Interviewer: The target is the cell wall-active antibiotic response 4TMS protein YvqF from Streptosporangiaceae, or possibly one domain of it: MVKLQSIGGGLKRSGDWNVPRRLHIESAYGRVRLDLSRAVIRHTQVDIALYLAYGHATIIVPAGASANTDGVQSAWGRVSCKAPGRRRPGELHVQVTGELPYGRLLIRPART

The starting design is a 73-residue minibinder: MTIYEQYLKLSSFEEKKELLKSHFKWMMKNLKSGEIDLEEYAFYDKGFRRSFDLLAKSANEKQKDALQAIFDD

Folding the sequences together gives this model.
């Protein structure tokens, strides 16, 4: 498990970074951007625990990947998932959990 | 005096909303600048959330829209 934390600043990962099986992200304020489209992913599932009180997070998944956000609690925030929800055999599935009480989360597939 | 104690002294939705908006902006500014540390932030954030959630629990549709606007730029 890899833990990423930020206070008032941004968290950004893009390019060919190594994505662990489990990723834990905490941010009080600011922007979180995780681009998985060119990342090195050695698992068929990645679990992201996201805790974002205020601000915005974007997770970009590879084409063909699926994602699930049912485990995200968001009383006053907004969660939008534009990736397919149903897991496909052999393809990456991204499971997102956590809390965004006032924050916003967007999950989208990479542009081709 | 904590923001929760201040909140309890106000009676109208509008007064409470303006208190919460002011506190949120102050909190974010001072967190970003580093003038408050993580422990101070957690303390102020706890009072903010307690007060916000209480006001939101009783808010009507228009009031909920106004509360959501606190987090807009």
């Amino acid at each position: 498990m890899v833990k990423l934390q930020s206070i008032g600043g941004g968290l950004k990962r893009s390019g060919d970074w190594n994505v662990p099986r489990r990723l834990h992200i905490e941010s009080a304020y600011g922007r979180v951007r995780l681009d998985l489209s060119r990342a090195v992913i050695r698992h068929t599932q990645v679990d992201i625990a996201l805790y974002l009180a205020y601000g915005h997070a974007t997770i970009i998944v590879p084409a063909g990947a699926s994602a699930n956000t049912d485990g995200v609690q968001s009383a006053w925030g907004r969660v939008s998932c534009k990736a397919p929800g149903r897991r496909r055999p052999g393809e990456l599935h991204v499971q997102v959990t956590g809390e965004l009480p006032y924050g916003r989360l967007l999950i989208r597939p990479a542009r081709t | 005096m904590t923001i929760y104690e201040q909140y309890l002294k106000l009676s109208s939705f509008e007064e409470k909303k303006e208190l919460l908006k002011s506190h949120f902006k102050w909190m974010m500014k001072n967190l970003k600048s580093g003038e408050i540390d993580l422990e101070e932030y957690a303390f102020y954030d706890k009072g903010f959330r307690r007060s916000f959630d209480l006001l939101a629990k009783s808010a009507n549709e228009k009031q909920k829209d106004a509360l959501q606007a606190i987090f807009d730029d």

Where do they meet?

Designer: On a patch of target strands and loops displaying Ile7 and the aromatic residues Tyr29, Tyr54, Trp76 and Tyr102, along with His56, Arg31, Arg78 and Arg104. The binder faces it with helices 2, 3 and 4. All structures and outcomes here are computed, and none has been checked by experiment.

Interviewer: What does F24Y do in helix 2, where the binder's Phe24 rests against target Tyr54?

Designer: The modelled interaction gets stronger, so Tyr24 is carried forward. Its ring lies against target Tyr29, while binder Arg49 picks up contact with Tyr54. The added hydroxyl has no evident hydrogen bond to the target, so the benefit may come from rearranged packing.

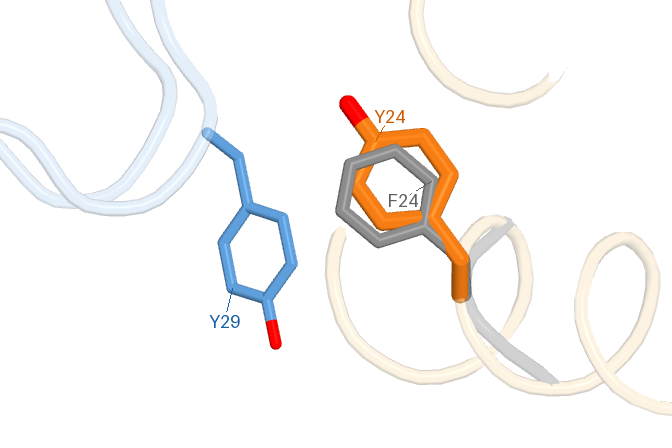
F24Y near target Tyr29, with the old binder laid onto the new pose, the old side chain gray, the new one orange and the target blue. The close-ups each come from a single predicted structure, whose polar contacts are dashed; some don't hold up in repeat predictions, and the text doesn't count them.

Interviewer: In helix 3, binder Ala56 touches target Trp76 and Tyr102. How does A56W fare?

Designer: Compared with the best design so far, the modelled interaction is much weaker. This variant cannot be placed reliably on the target. Alanine probably lets the helix sit close to those rings, leaving no room for a bulky indole.

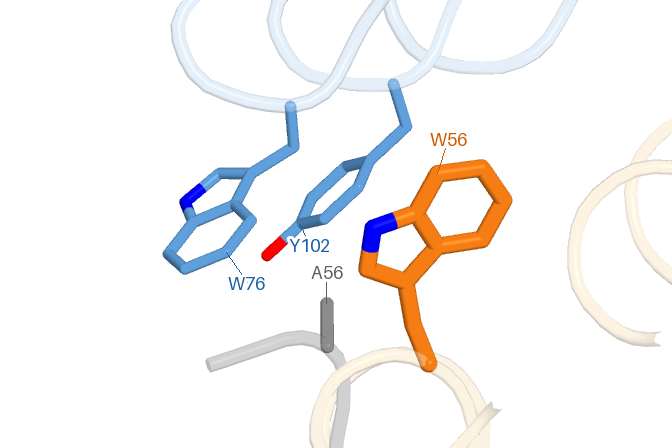
A56W beside target Trp76 and Tyr102.

Interviewer: On the same helix, Arg49 leans on target Tyr54. What about R49S?

Designer: The modelled interaction is essentially unchanged, and Arg49 stays. Serine hydrogen-bonds to Tyr54, and binder Tyr41 gains contact with target Tyr29. Those additions may offset the packing lost with arginine's long side chain.

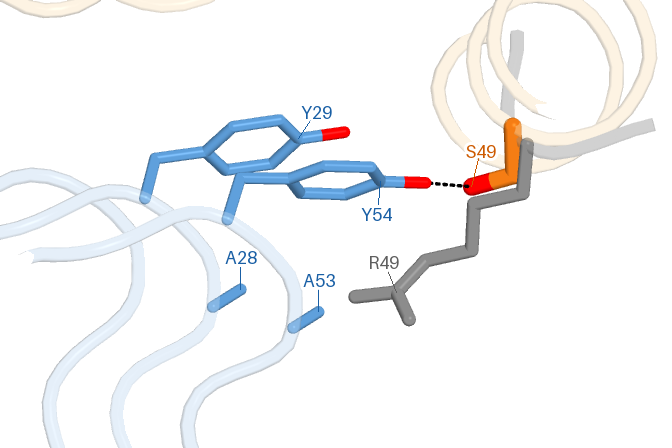
R49S with target Ala28, Tyr29, Ala53 and Tyr54.

Interviewer: What is replaced in D45W, and with what result?

Designer: Asp45 in helix 3, which in the best design so far both touches and hydrogen-bonds to target Tyr29. The substitution greatly weakens the modelled interaction, and no dependable pose emerges. A large aromatic group cannot accept a hydrogen bond as the carboxylate does, and it likely crowds the tyrosine too.

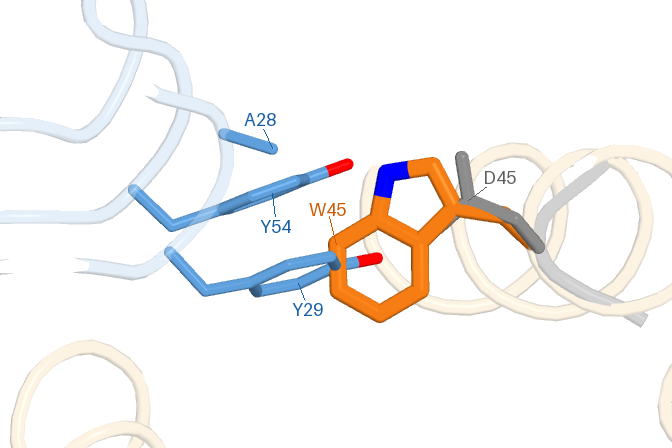
D45W laid onto the earlier pose, with target Ala28, Tyr29 and Tyr54.

Interviewer: In helix 4, binder Phe71 lies against target Tyr29 and Tyr54. What follows from F71V?

Designer: A far weaker modelled interaction, with the binder's position left uncertain. Valine is still hydrophobic, but it is short and branched, so it probably cannot span the two tyrosines as a phenyl ring does.

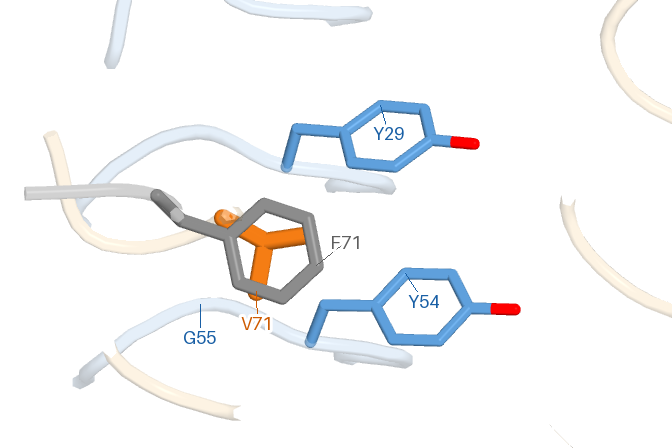
F71V laid onto the earlier pose, with target Tyr29, Tyr54 and Gly55.

Interviewer: Phe52, in the binder's helix 3, contacts target Tyr54, Trp76 and Tyr102. How does F52Y compare?

Designer: The modelled interaction gets weaker. Tyr52 keeps Trp76 and Tyr102 but loses Tyr54, and the binder shifts. Its Tyr24 and Asp45 switch from target Tyr29 to Tyr54, for packing and hydrogen bonding respectively, while its Leu38 replaces Tyr41 against target Ile7. The hydroxyl may be hard to accommodate among the rings, forcing a less favorable arrangement.

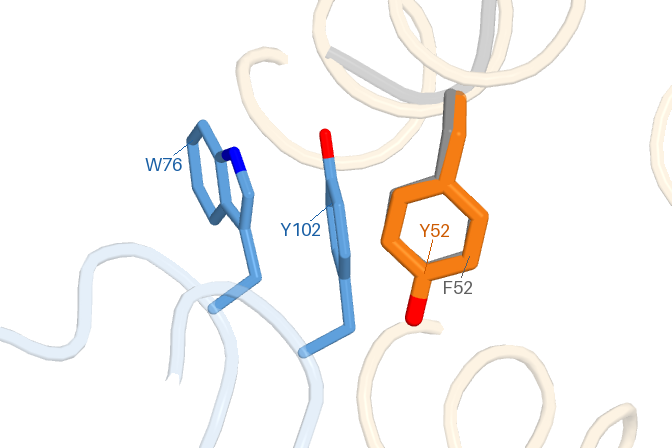
F52Y with target Trp76 and Tyr102, the old binder laid onto the new pose.

Interviewer: What surrounds position 68, and what does Q68Y do there?

Designer: Gln68 in helix 4 touches target Trp76 and Arg78, and hydrogen-bonds to Arg78, Arg104 and the backbone of Tyr102. With tyrosine, the modelled interaction weakens sharply. There is no trustworthy pose to inspect, but a long, rigid ring may not fit where the flexible glutamine does.

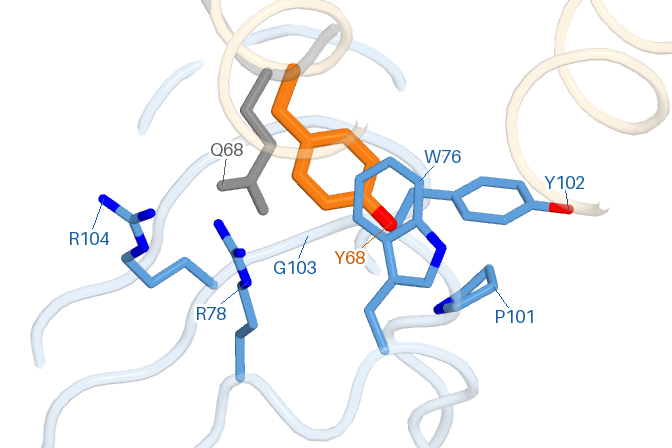
Q68Y laid onto the earlier pose, near target Trp76, Arg78, Tyr102 and Arg104.

Interviewer: One helical turn away, binder Lys64 rests on target Trp76. What happens with K64Y?

Designer: The modelled interaction becomes much weaker, and the variant finds no convincing placement. Lysine's flexible hydrocarbon stretch can lie along an indole while its charged tip stays exposed. Tyrosine presumably cannot follow that path.

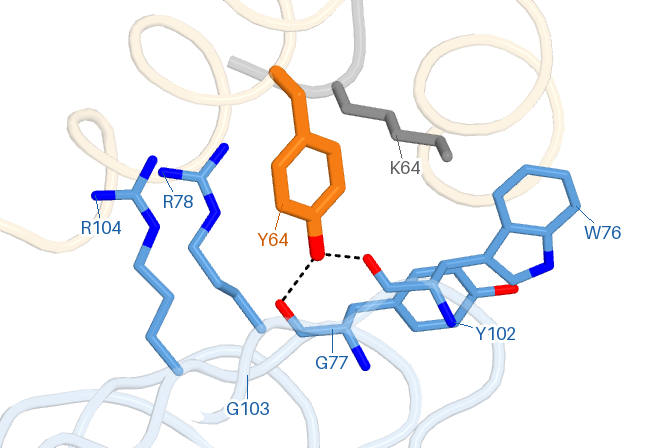
K64Y near target Trp76, Arg78, Tyr102 and Arg104.

Interviewer: Back in helix 3, Asp53 touches target Tyr102. And D53V?

Designer: That leaves the modelled interaction far weaker, without a reliable pose. Valine removes a polar group near the target's tyrosines, and its branching next to the backbone is not ideal for a helix. Either could contribute.

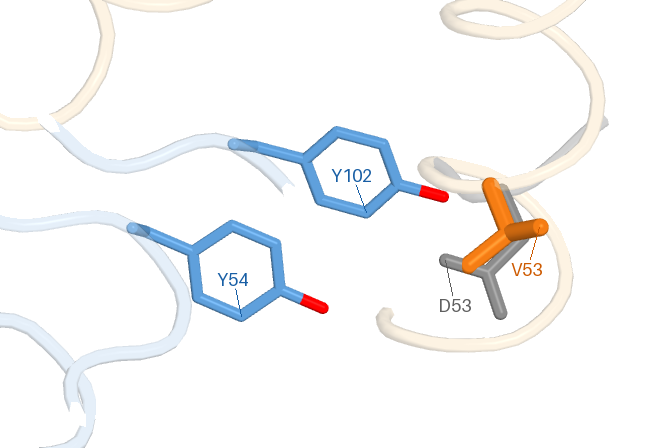
D53V laid onto the earlier pose, with target Tyr54 and Tyr102.

Interviewer: Tyr41, also in helix 3, sits against target Ile7. What does Y41F change?

Designer: The modelled interaction holds about level, so Tyr41 remains. Phenylalanine meets Ile7 as well, which suggests that this hydrophobic contact has little need for the hydroxyl.

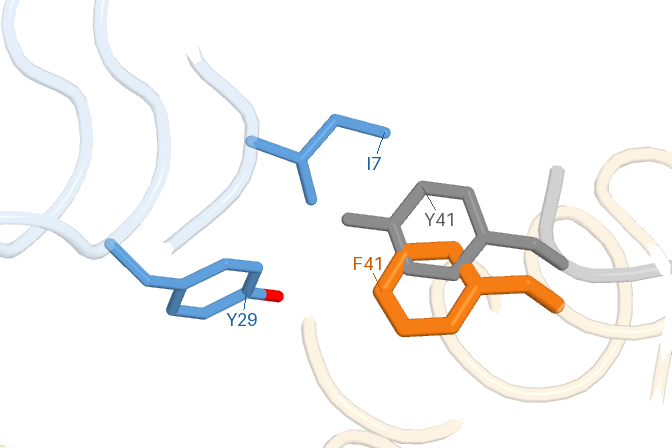
Y41F beside target Ile7 and Tyr29.

Interviewer: Q68L replaces the binder glutamine that touches target Trp76 and bonds to Arg78, Arg104 and the Tyr102 backbone. How does it turn out?

Designer: The modelled interaction strengthens, and Leu68 joins Tyr24 in the best design so far. Leucine nestles against target Gly55, His56, Trp76 and Arg104. Elsewhere, binder Arg49 gains a hydrogen bond to target Tyr29, the backbone of binder Ala56 gains one to Trp76, and binder Glu61 forms a salt bridge with Arg104. In exchange, binder Phe52 and Leu67 leave Trp76, and binder Asp65 loses its salt bridge with Arg78. A compact hydrophobic side chain seems to suit this spot, though the surrounding adjustments may supply part of the gain.

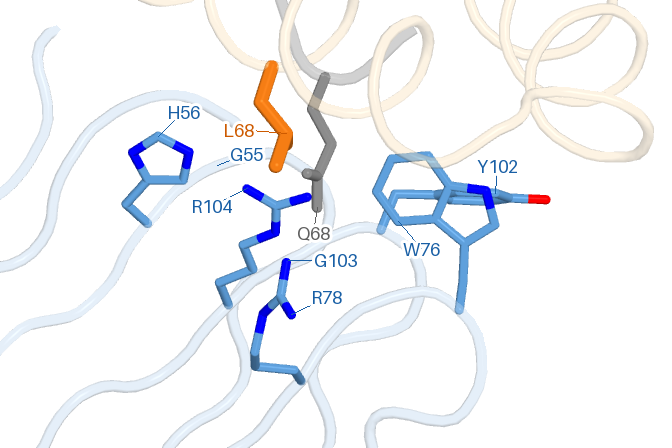
Q68L among target Gly55, His56, Trp76, Arg78 and Arg104.

Interviewer: Binder Phe71 still spans target Tyr29 and Tyr54. What about F71I?

Designer: The modelled interaction gets much weaker, and the pose is unresolved. Isoleucine is larger than valine, yet it too fails to stand in for phenylalanine. Together the variants suggest that the reach and flat face of the ring matter beyond simple hydrophobicity.

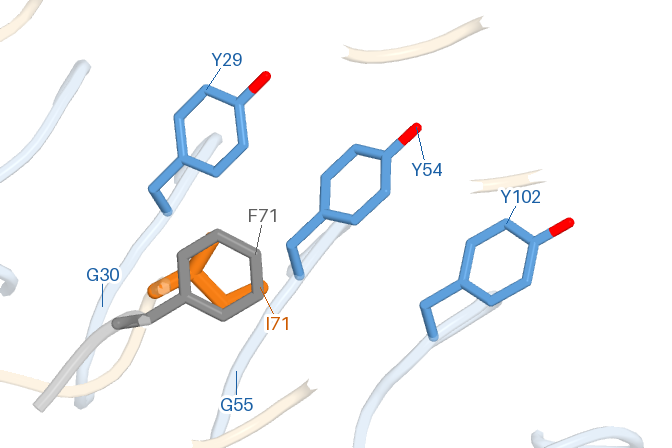
F71I laid onto the earlier pose, near target Tyr29, Tyr54 and Tyr102.

Interviewer: With Leu68 present, binder Lys64 both lies on target Trp76 and hydrogen-bonds to its backbone. What does K64Y do in this setting?

Designer: Again the modelled interaction is far weaker, with no credible docking arrangement. Seeing this with either glutamine or leucine at position 68 points to a local mismatch. Here the substitution also removes the amino group that can bond to the target backbone.

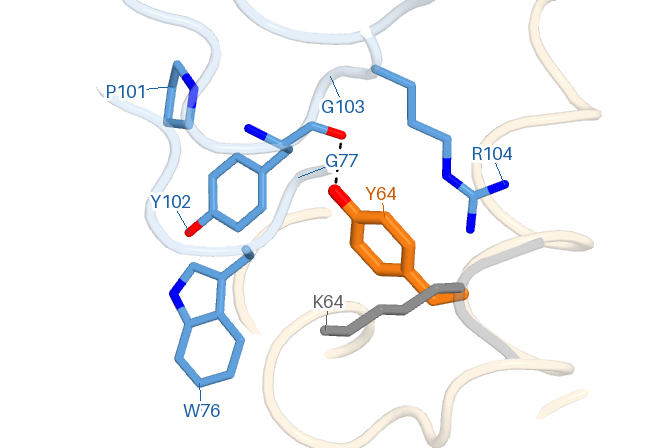
K64Y with target Trp76, Gly77, Tyr102 and Arg104.

Interviewer: Binder Arg49 now hydrogen-bonds to target Tyr29 besides touching Tyr54. How does R49F fare?

Designer: It weakens the modelled interaction greatly. Phe49 contacts target Tyr54 and Tyr102, and binder Tyr41, Phe48 and Phe52 gain packing against target Tyr29, Tyr54 and Trp76 respectively. But the bond to Tyr29 disappears, as do the hydrogen bonds from binder Asp53 to Tyr54 and from the Ala56 backbone to Trp76, and binder Glu61's salt bridge with target Arg104. Since serine is tolerated in the earlier design, polarity seems more important here than length, and extra ring contacts apparently cannot repay the lost polar ones.

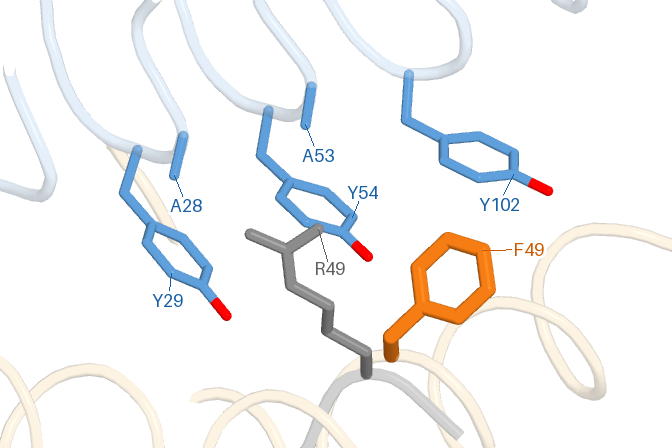
R49F near target Tyr29, Tyr54 and Tyr102.

Interviewer: In helix 2, Tyr24 rests against target Tyr29. What comes of Y24M?

Designer: A much weaker modelled interaction. Methionine still reaches Tyr29, and binder Met28 gains contact with target Gly8. However, binder Arg49 loses its hydrogen bond to Tyr29, and binder Ala56 and Lys64 lose theirs to target Trp76. A rigid ring at position 24 may hold the binder at an angle that supports bonds across the site.

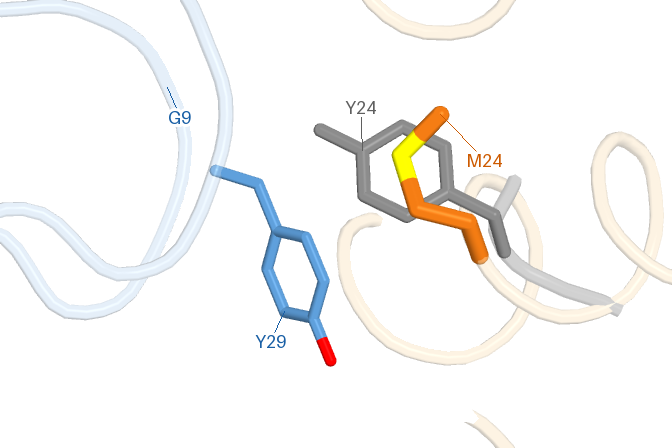
Y24M beside target Gly9 and Tyr29.

Interviewer: Binder Asp45 retains its contact and hydrogen bond with target Tyr29. What is the effect of D45F?

Designer: The modelled interaction weakens severely, and the binder has no well-defined position. Like tryptophan, phenylalanine puts a bulky ring in place of a small hydrogen-bond acceptor. Both variants change size and polarity together, so it is unclear which matters more.

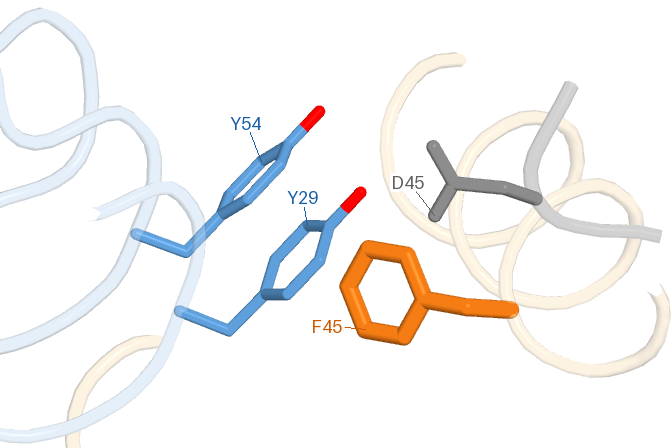
D45F with target Tyr29 and Tyr54.

Interviewer: Binder Asp53 now hydrogen-bonds to target Tyr54 and touches Tyr102. Where does D53H lead?

Designer: To a stronger modelled interaction, so His53 is kept alongside Tyr24 and Leu68. Histidine preserves both contacts and adds packing against Tyr54. Its imidazole probably suits these tyrosines because it offers a flat surface together with the hydrogen bonding that valine lacks.

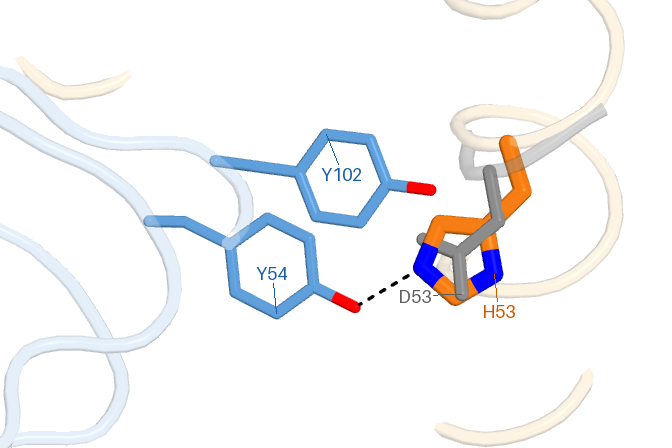
D53H beside target Tyr54 and Tyr102.

Interviewer: What about K64G, at the helix 4 lysine that lies along target Trp76 and bonds to its backbone?

Designer: The modelled interaction gets far weaker. Glycine only grazes target Trp76 and Arg104. Binder Glu61 loses its salt bridge with Arg104, and binder Leu68 comes away from target Gly55 and His56, although binder Asp72 gains a hydrogen bond to His56. Glycine may also loosen the helix. Given the tyrosine results, lysine's slender reach and polar tip appear to help seat helix 4.

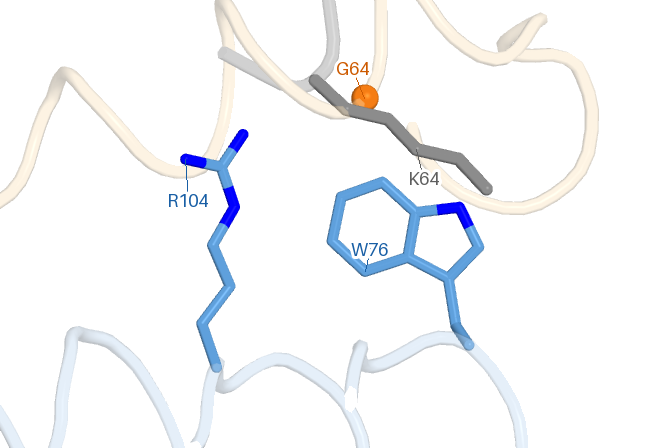
K64G near target Trp76 and Arg104.

Interviewer: Which design comes out best overall?

Designer: The one carrying F24Y, Q68L and D53H. Its modelled interaction is much stronger than that of the starting design, and its interface is predicted with confidence. Its sequence is: MTIYEQYLKLSSFEEKKELLKSHYKWMMKNLKSGEIDLEEYAFYDKGFRRSFHLLAKSANEKQKDALLAIFDD

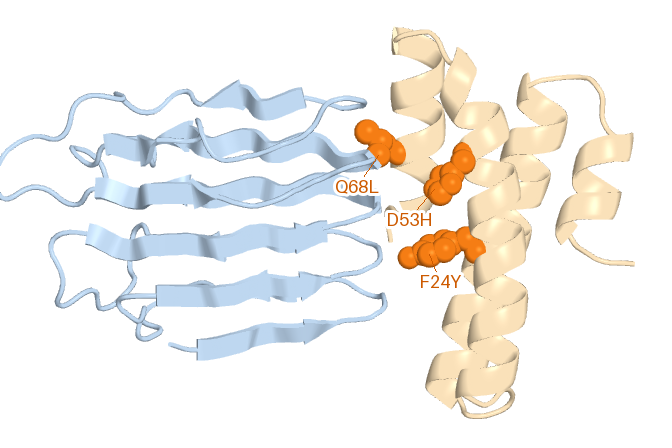
The whole final complex, with the target pale blue, the binder pale orange and the side chains that differ from the start as orange spheres.

Interviewer: So what does this target want from a binder?

Designer: The predictions favor rings against the target's tyrosines at particular binder positions: Tyr24 against Tyr29, Phe71 across Tyr29 and Tyr54, and Phe52 against Tyr54 and Tyr102. At position 41, tyrosine or phenylalanine serves about equally against target Ile7.

Among those rings, they favor polar partners: binder Asp45 and Arg49 bonding to target Tyr29, with serine tolerated at 49 in an earlier design, and binder His53 both bonding to and resting on target Tyr54. Around target Trp76, they favor a small Ala56, a flexible Lys64 and a compact, hydrophobic Leu68. The binder's Glu61, Asp65 and Asp72 pair with the target's arginines, though no variant tests them directly.

The predictions argue against bulky aromatics at 45, 49, 56, 64 and 68, against losing the ring at 24 or 71, and against tyrosine at 52, valine at 53 or glycine at 64. Even on this aromatic surface, they favor added packing where the side chain fits and the surrounding hydrogen bonds survive or find replacements.